Scientist: A tyrosine stands at one end of the helical part of this site on a tail fiber protein, with strands making up the other part. We start from a nanobody, and both chains are numbered sequentially.

Target: MKQALLTSYVKATGKRGSRIKVTGGINSAMYPFDSAISVEENHAVAAGHYVYEMNKMRGGDGRVWTITDGGSTPDTNGYAFIITLGTV

Starting binder: QVQLVESGGGLVQAEGSLRLSCLVSGDASSIILIGWYRQAPGKQREFVARIIVGFGPEYADSVRGRFTISKDNSKKTLYLQMGSLQPEDTAVYYCRLFDGRWYWGQGTQVTVSS

Predicted structure:
């Protein structure tokens, strides 16, 4: 089974620094943006954290979500990551 | 869980070449980022090269054109082919991996003599 995660940059507000929003099927999460690393690394790390949390909530059937591919979105504000459910 | 073991470091003359290896062992569920960092004496650890899933390799400007990162998925091994080595490349080289959590290897010493 495959799904896509979408990541996008969320600019700083008066209360919060920049963030990466990761959007899955029915929910999303926010992760800190680290200006010391590249844009691509920021998005990949955020996607990885999201997937790690997805796997923590699974029932232990031996299958896990993994990120198997990625690329920039057409609007250039974000990235898509392909996640695959399978045994490792 | 995940362990990273570097090898291939050593003493080499300027303009020489070395190939570093990083063996990834354990239960790495997803290799999202994997790459090389280095730390020279008295300096902060710095980025050298990385591979991000779905993207091509990235390099620090100081090594672009001289170093090549690659991986062999069947052997679970990351490589750094280092060419045209200069004394400024002397450092401990570390493998780093992200699979949802970060891991560091123990490091391997590269010494480039003039």
């Amino acid at each position: 089974m495959k799904q896509a995660l979408l990541t996008s940059y969320v600019k700083a507000t008066g209360k919060r620094g920049s963030r990466i929003k990761v959007t899955g099927g029915i929910n999303s999460a926010m992760y800190p943006f680290d200006s010391a690393i590249s844009v691509e690394e920021n998005h990949a790390v955020a996607a990885g954290h999201y997937v790690y949390e997805m796997n923590k909530m699974r029932g232990g059937d031996g299958r896990v979500w993994t990120i198997t591919d990625g690329g920039s979105t057409p609007d250039t504000n974000g990235y898509a990551f392909i996640i695959t459910l399978g045994t490792v | 869980q995940v362990q990273l073991v570097e090898s291939g470091g050593g003493l080499v003359q300027a303009e020489g070449s070395l190939r570093l290896s990083c063996l990834v062992s354990g239960d790495a569920s997803s290799i999202i980022l994997i790459g090389w960092y280095r730390q020279a004496p008295g300096k902060q650890r710095e980025f050298v090269a990385r591979i991000i899933v779905g993207f091509g390799p990235e390099y620090a400007d100081s090594v672009r054109g001289r170093f090549t990162i690659s991986k062999d998925n069947s052997k679970k091994t990351l490589y750094l082919q280092m060419g045209s080595l200069q004394p400024e490349d002397t450092a401990v080289y570390y493998c780093r991996l992200f699979d949802g959590r970060w891991y560091w290897g123990q490091g391997t010493q590269v010494t480039v003599s003039s």

Colleague: That tyrosine is the target's Y52. The binder's CDR3 lies along the helix, while CDR1 and CDR2 reach both helix and strands. Every structure and outcome here is computed, a model's estimate of binding rather than a measurement. Each trial is compared with the template, the best design so far.

Scientist: What does G54→R in CDR2 do?

Colleague: Predicted affinity decreases sharply. The glycine only grazes target D69 and G70, and with arginine the model cannot place the binder reliably. Despite the nearby acid, a long side chain may not fit.

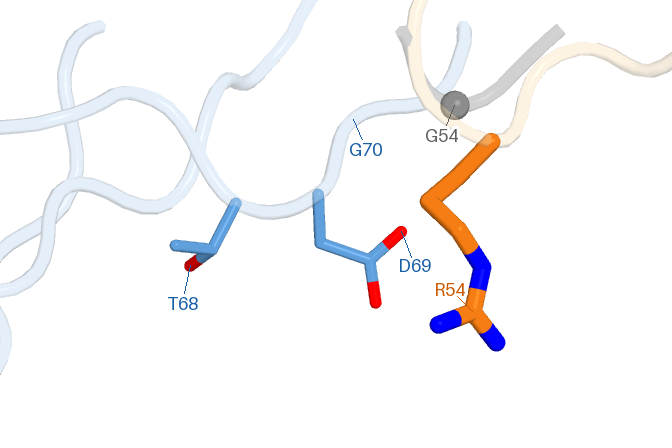
G54→R beside target T68, D69 and G70, with the old side chain gray, the new one orange and target residues blue. These views use one predicted model apiece and draw its polar contacts as dashes; only those that persist from model to model count as bonds in the text.

Scientist: And V53→I/R101→W/W102→Y, across CDR2 and CDR3?

Colleague: It scores below the template. I53 adds target D69 to valine's contacts, but W101 loses arginine's hydrogen bond to target Y52, and Y102 only brushes target V45, where tryptophan packed. The CDR3 losses may outweigh the gain.

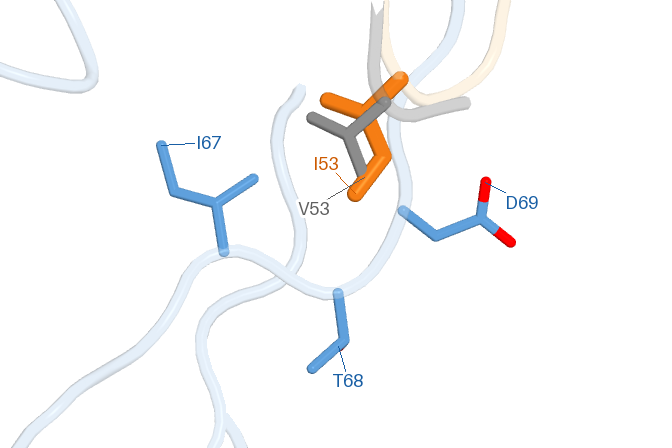
V53→I with target I67, T68 and D69.

Scientist: What about I52→K/V53→Y in CDR2?

Colleague: Predicted affinity is much lower. I52 rested against target E40 and E41, and V53 against I67 and T68; now no dependable pose emerges. Lysine might seem suited to those glutamates, but either mutation could disrupt the fit.

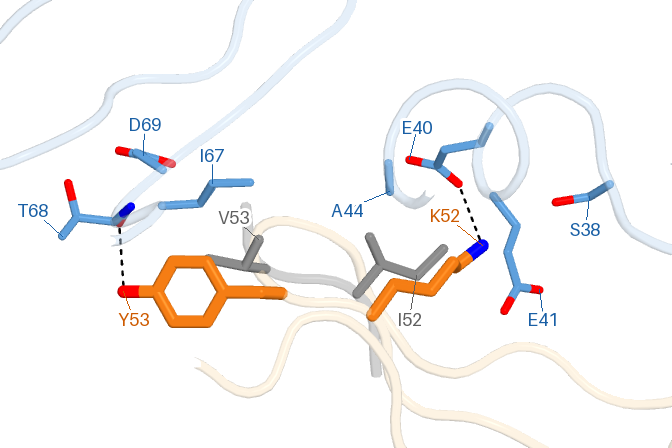
I52→K/V53→Y near target E40, E41, I67 and T68.

Scientist: How does A28→V/S29→I/G56→S fare?

Colleague: It comes out ahead in the prediction and becomes the template. In CDR1, I29 settles against target V64, which serine hardly reached. That hydrophobic pairing may help, though the credit is shared with positions 28 and 56, which make no lasting target contact before or after.

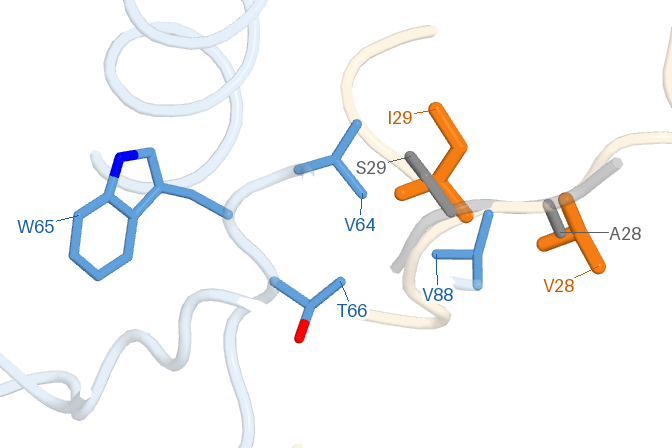
A28→V/S29→I near target V64, W65, T66 and V88.

Scientist: Next is L33→I/F55→M, in CDR1 and CDR2.

Colleague: Predicted affinity increases, and both carry forward. I33 reaches target A44 as well as E41. M55 keeps phenylalanine's contacts with target Y79 and F81 but gives up others, and binder S30 and R101 lose some packing. Flexible methionine may suit those rings, though this trial cannot separate the mutations.

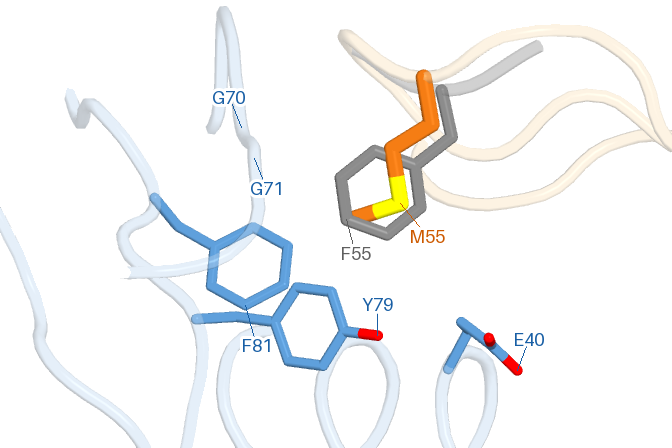
F55→M with target E40, G70, G71, Y79 and F81.

Scientist: What happens with I32→L/F98→L?

Colleague: It scores far below the template. In CDR1, L32 keeps target I67 but loses A44. In CDR3, L98 keeps target V45 but loses G48 and H49, and binder W102 leaves V45. Leucine apparently covers the helix less well at one or both positions.

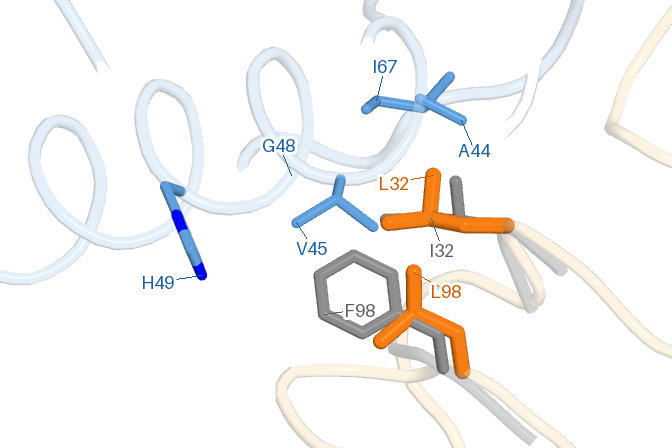
I32→L/F98→L with target A44, V45, G48, H49 and I67.

Scientist: And V53→S/W102→M?

Colleague: Predicted affinity decreases steeply. S53 trades packing against target T68 and D69 for contact with I67, including a backbone hydrogen bond, while binder S30 loses its own bond there. M102 lets go of target V45. New CDR1 contacts appear, but seemingly cannot replace the lost nonpolar bulk.

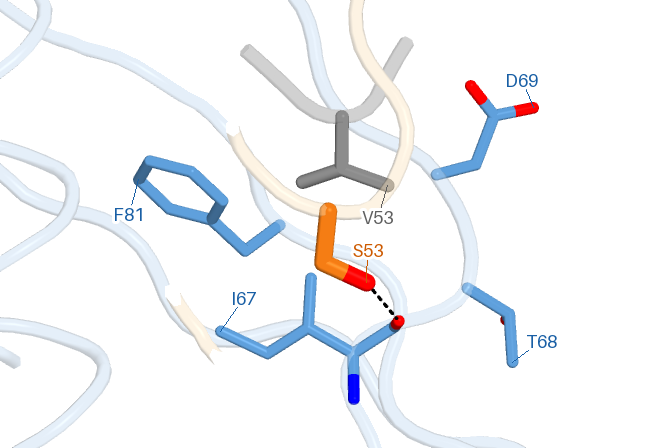
V53→S with target I67, T68, D69 and F81.

Scientist: What does I33→P do alone?

Colleague: It comes out far behind in the prediction. Proline still touches target E41 and A44, and binder R96 even gains a salt bridge to E41, so the contacts don't explain it. Proline may strain the backbone at the end of CDR1.

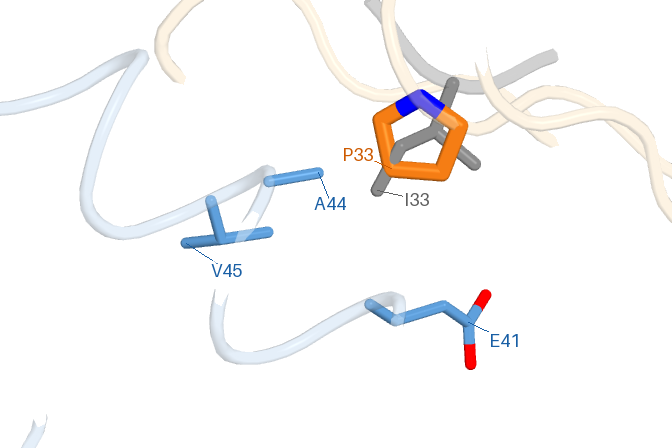
I33→P with target E41, A44 and V45.

Scientist: How about G54→K/E58→H/F98→S?

Colleague: Predicted affinity is lower. K54 meets target D69, H58 removes a like charge near target E40, and binder R50 gains a salt bridge to E40. But S98 scarcely reaches the helix that phenylalanine covered. That loss, or a side chain at 54, may outweigh the better charge pairing.

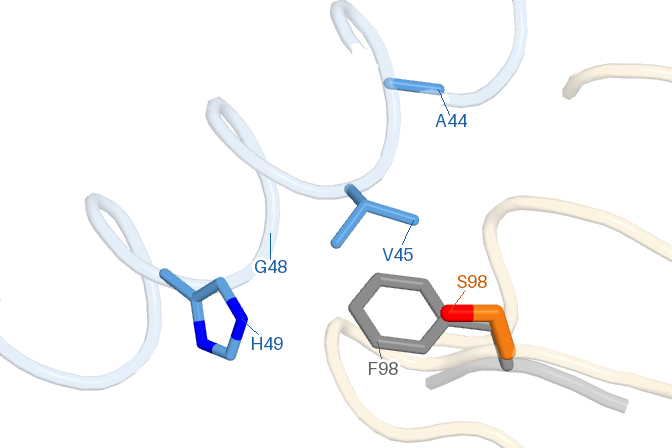
F98→S with target A44, V45, G48 and H49.

Scientist: And I33→L/I52→F/G100→N, one in each CDR?

Colleague: This scores well below the template. L33 keeps the same partners, F52 exchanges target E41 for A44, and N100 reaches target Y52 as binder F98 loses G48. The ring at binder position 52 may crowd the helix, but the cause isn't isolated.

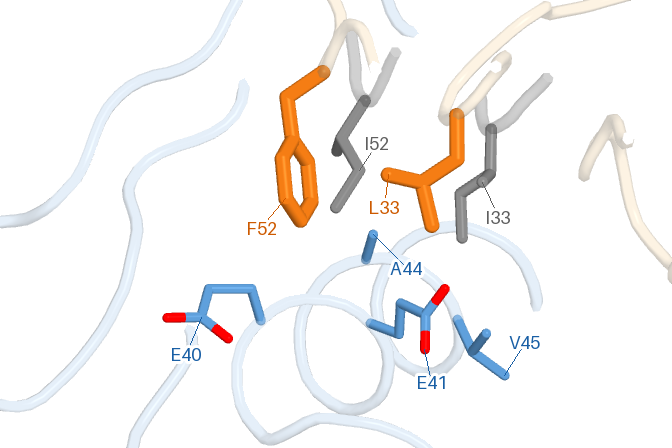
I33→L/I52→F with target E40, E41, A44 and V45.

Scientist: What about V53→T?

Colleague: Predicted affinity decreases. Threonine touches target I67 and T68, where valine touched T68 and D69. The shapes are similar, so a hydroxyl replacing a methyl probably suits this strand surface less well.

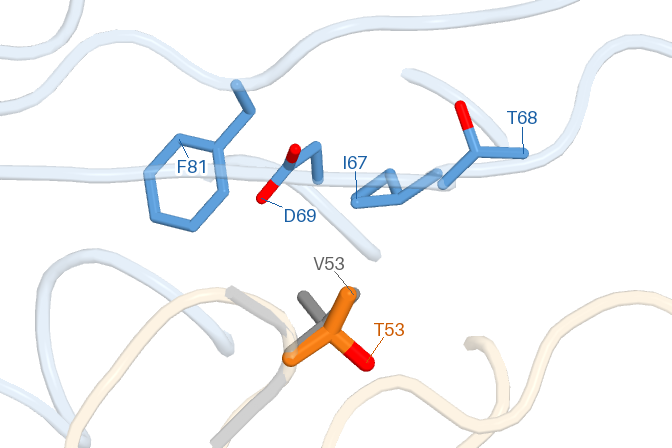
V53→T with target I67, T68, D69 and F81.

Scientist: What comes of G100→Y in CDR3?

Colleague: Predicted affinity is higher, making this the template. Glycine only skimmed target G48 and H49, whereas tyrosine lies against target Y52. Binder W102 also gains target I37, though F98 loses G48. The added contact between aromatic rings plausibly accounts for the improvement.

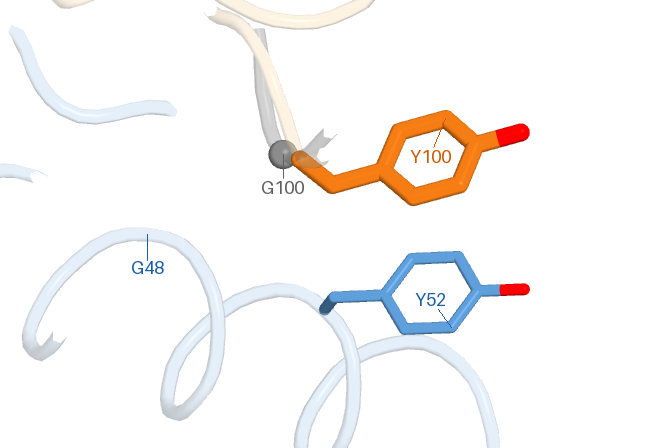
G100→Y with target G48 and Y52.

Scientist: And I29→R/G54→L?

Colleague: It comes out a long way behind in the prediction. R29, like isoleucine in this template, only brushes the target around V64 and T66, while L54 presses on target D69. The contacts explain little, though losing glycine 54 is again a suspect.

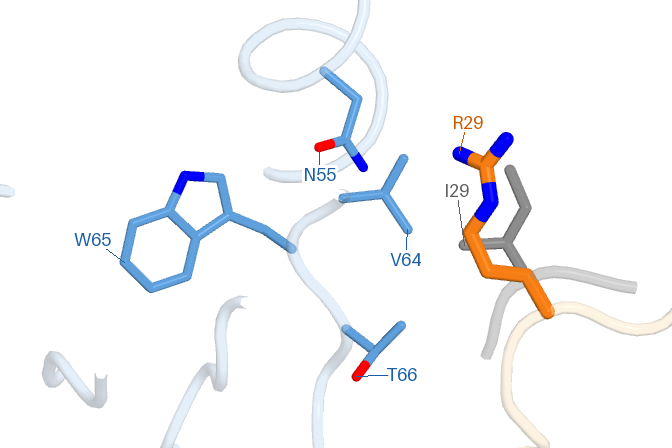
I29→R with target N55, V64, W65 and T66.

Scientist: What about the reversion I33→L by itself?

Colleague: It scores below the template. Both isomers contact target E41 and A44, so the difference may lie in how a beta-branched side chain fits or steadies the loop. This suggests isoleucine contributed to the earlier gain alongside M55.

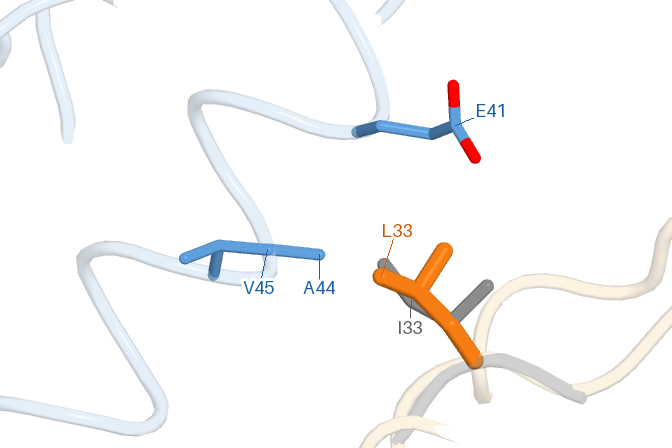
I33→L with target E41, A44 and V45.

Scientist: How does S30→N in CDR1 do?

Colleague: Predicted affinity is essentially unchanged, so serine stays. Asparagine keeps the hydrogen bond to the backbone of target I67 and adds packing against T66 and I67, while binder V53 loses target D69 and F81. Those changes may cancel.

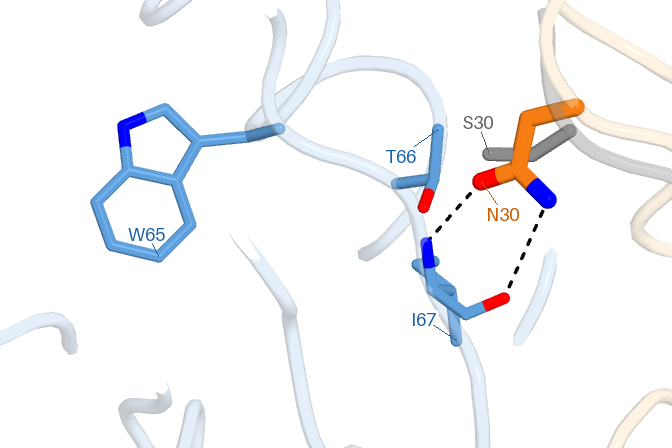
S30→N with target W65, T66 and I67.

Scientist: And G54→F/F98→Y?

Colleague: Predicted affinity is lower. F54 spreads over target D69, G70, G71, Y79 and F81, but its neighbors V53 and M55 lose some strand contacts. Y98 hydrogen bonds to the backbone of target V45 and loses H49. The new ring at 54 may displace useful packing, though either mutation could be responsible.

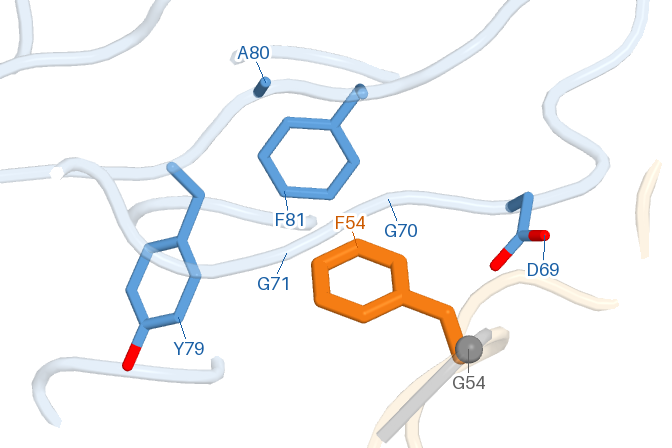
G54→F with target D69, G70, G71, Y79 and F81.

Scientist: What does F98→V/Y100→F give?

Colleague: Predicted affinity decreases greatly. V98 loses target H49 and hardly reaches V45, whereas F100 keeps target Y52 and adds H49. Shrinking 98 seems the likelier cause, but the missing hydroxyl at 100 isn't tested separately.

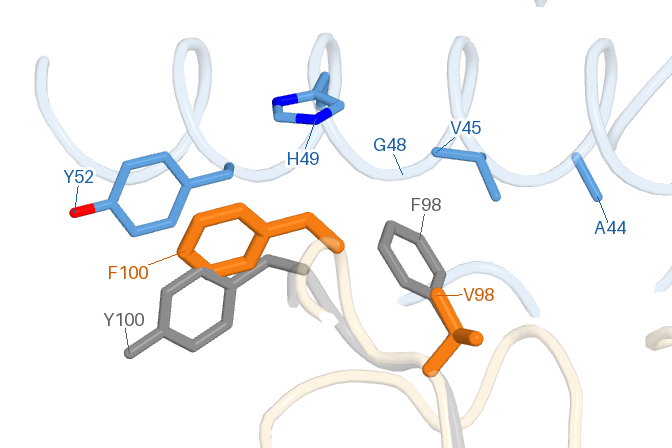
F98→V/Y100→F with target V45, G48, H49 and Y52.

Scientist: Which design is best overall?

Colleague: The one carrying A28→V/S29→I/L33→I/F55→M/G56→S/G100→Y. Its predicted affinity is far higher than the start's, and its interface is modelled with confidence.

Final binder: QVQLVESGGGLVQAEGSLRLSCLVSGDVISIIIIGWYRQAPGKQREFVARIIVGMSPEYADSVRGRFTISKDNSKKTLYLQMGSLQPEDTAVYYCRLFDYRWYWGQGTQVTVSS

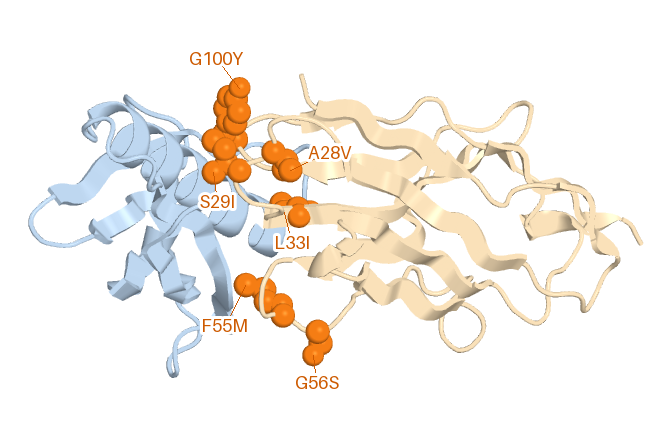
The final complex, with the target pale blue, the binder pale orange and side chains that differ from the start as orange spheres.

Scientist: So what does this target want from a binder?

Colleague: Along the helix, the predictions favor aromatic CDR3 residues: F98 on target V45 and H49, Y100 on Y52, and W102 on V45 and nearby I37. They also favor branched hydrophobic residues, with binder I32, I33 and I52 covering target E40, E41 and A44, and V53 on the strand around I67. Binder M55 lies against target Y79 and F81. Polar anchors come from binder R50, salt-bridged to target E41, and serine or asparagine at 30, bonded to the target's I67 backbone.

The predictions argue against proline or leucine at binder position 33 and threonine at 53. Every design replacing G54 or F98 also falls behind, though mostly with other mutations present, so keeping a glycine and a phenylalanine there is the safer reading.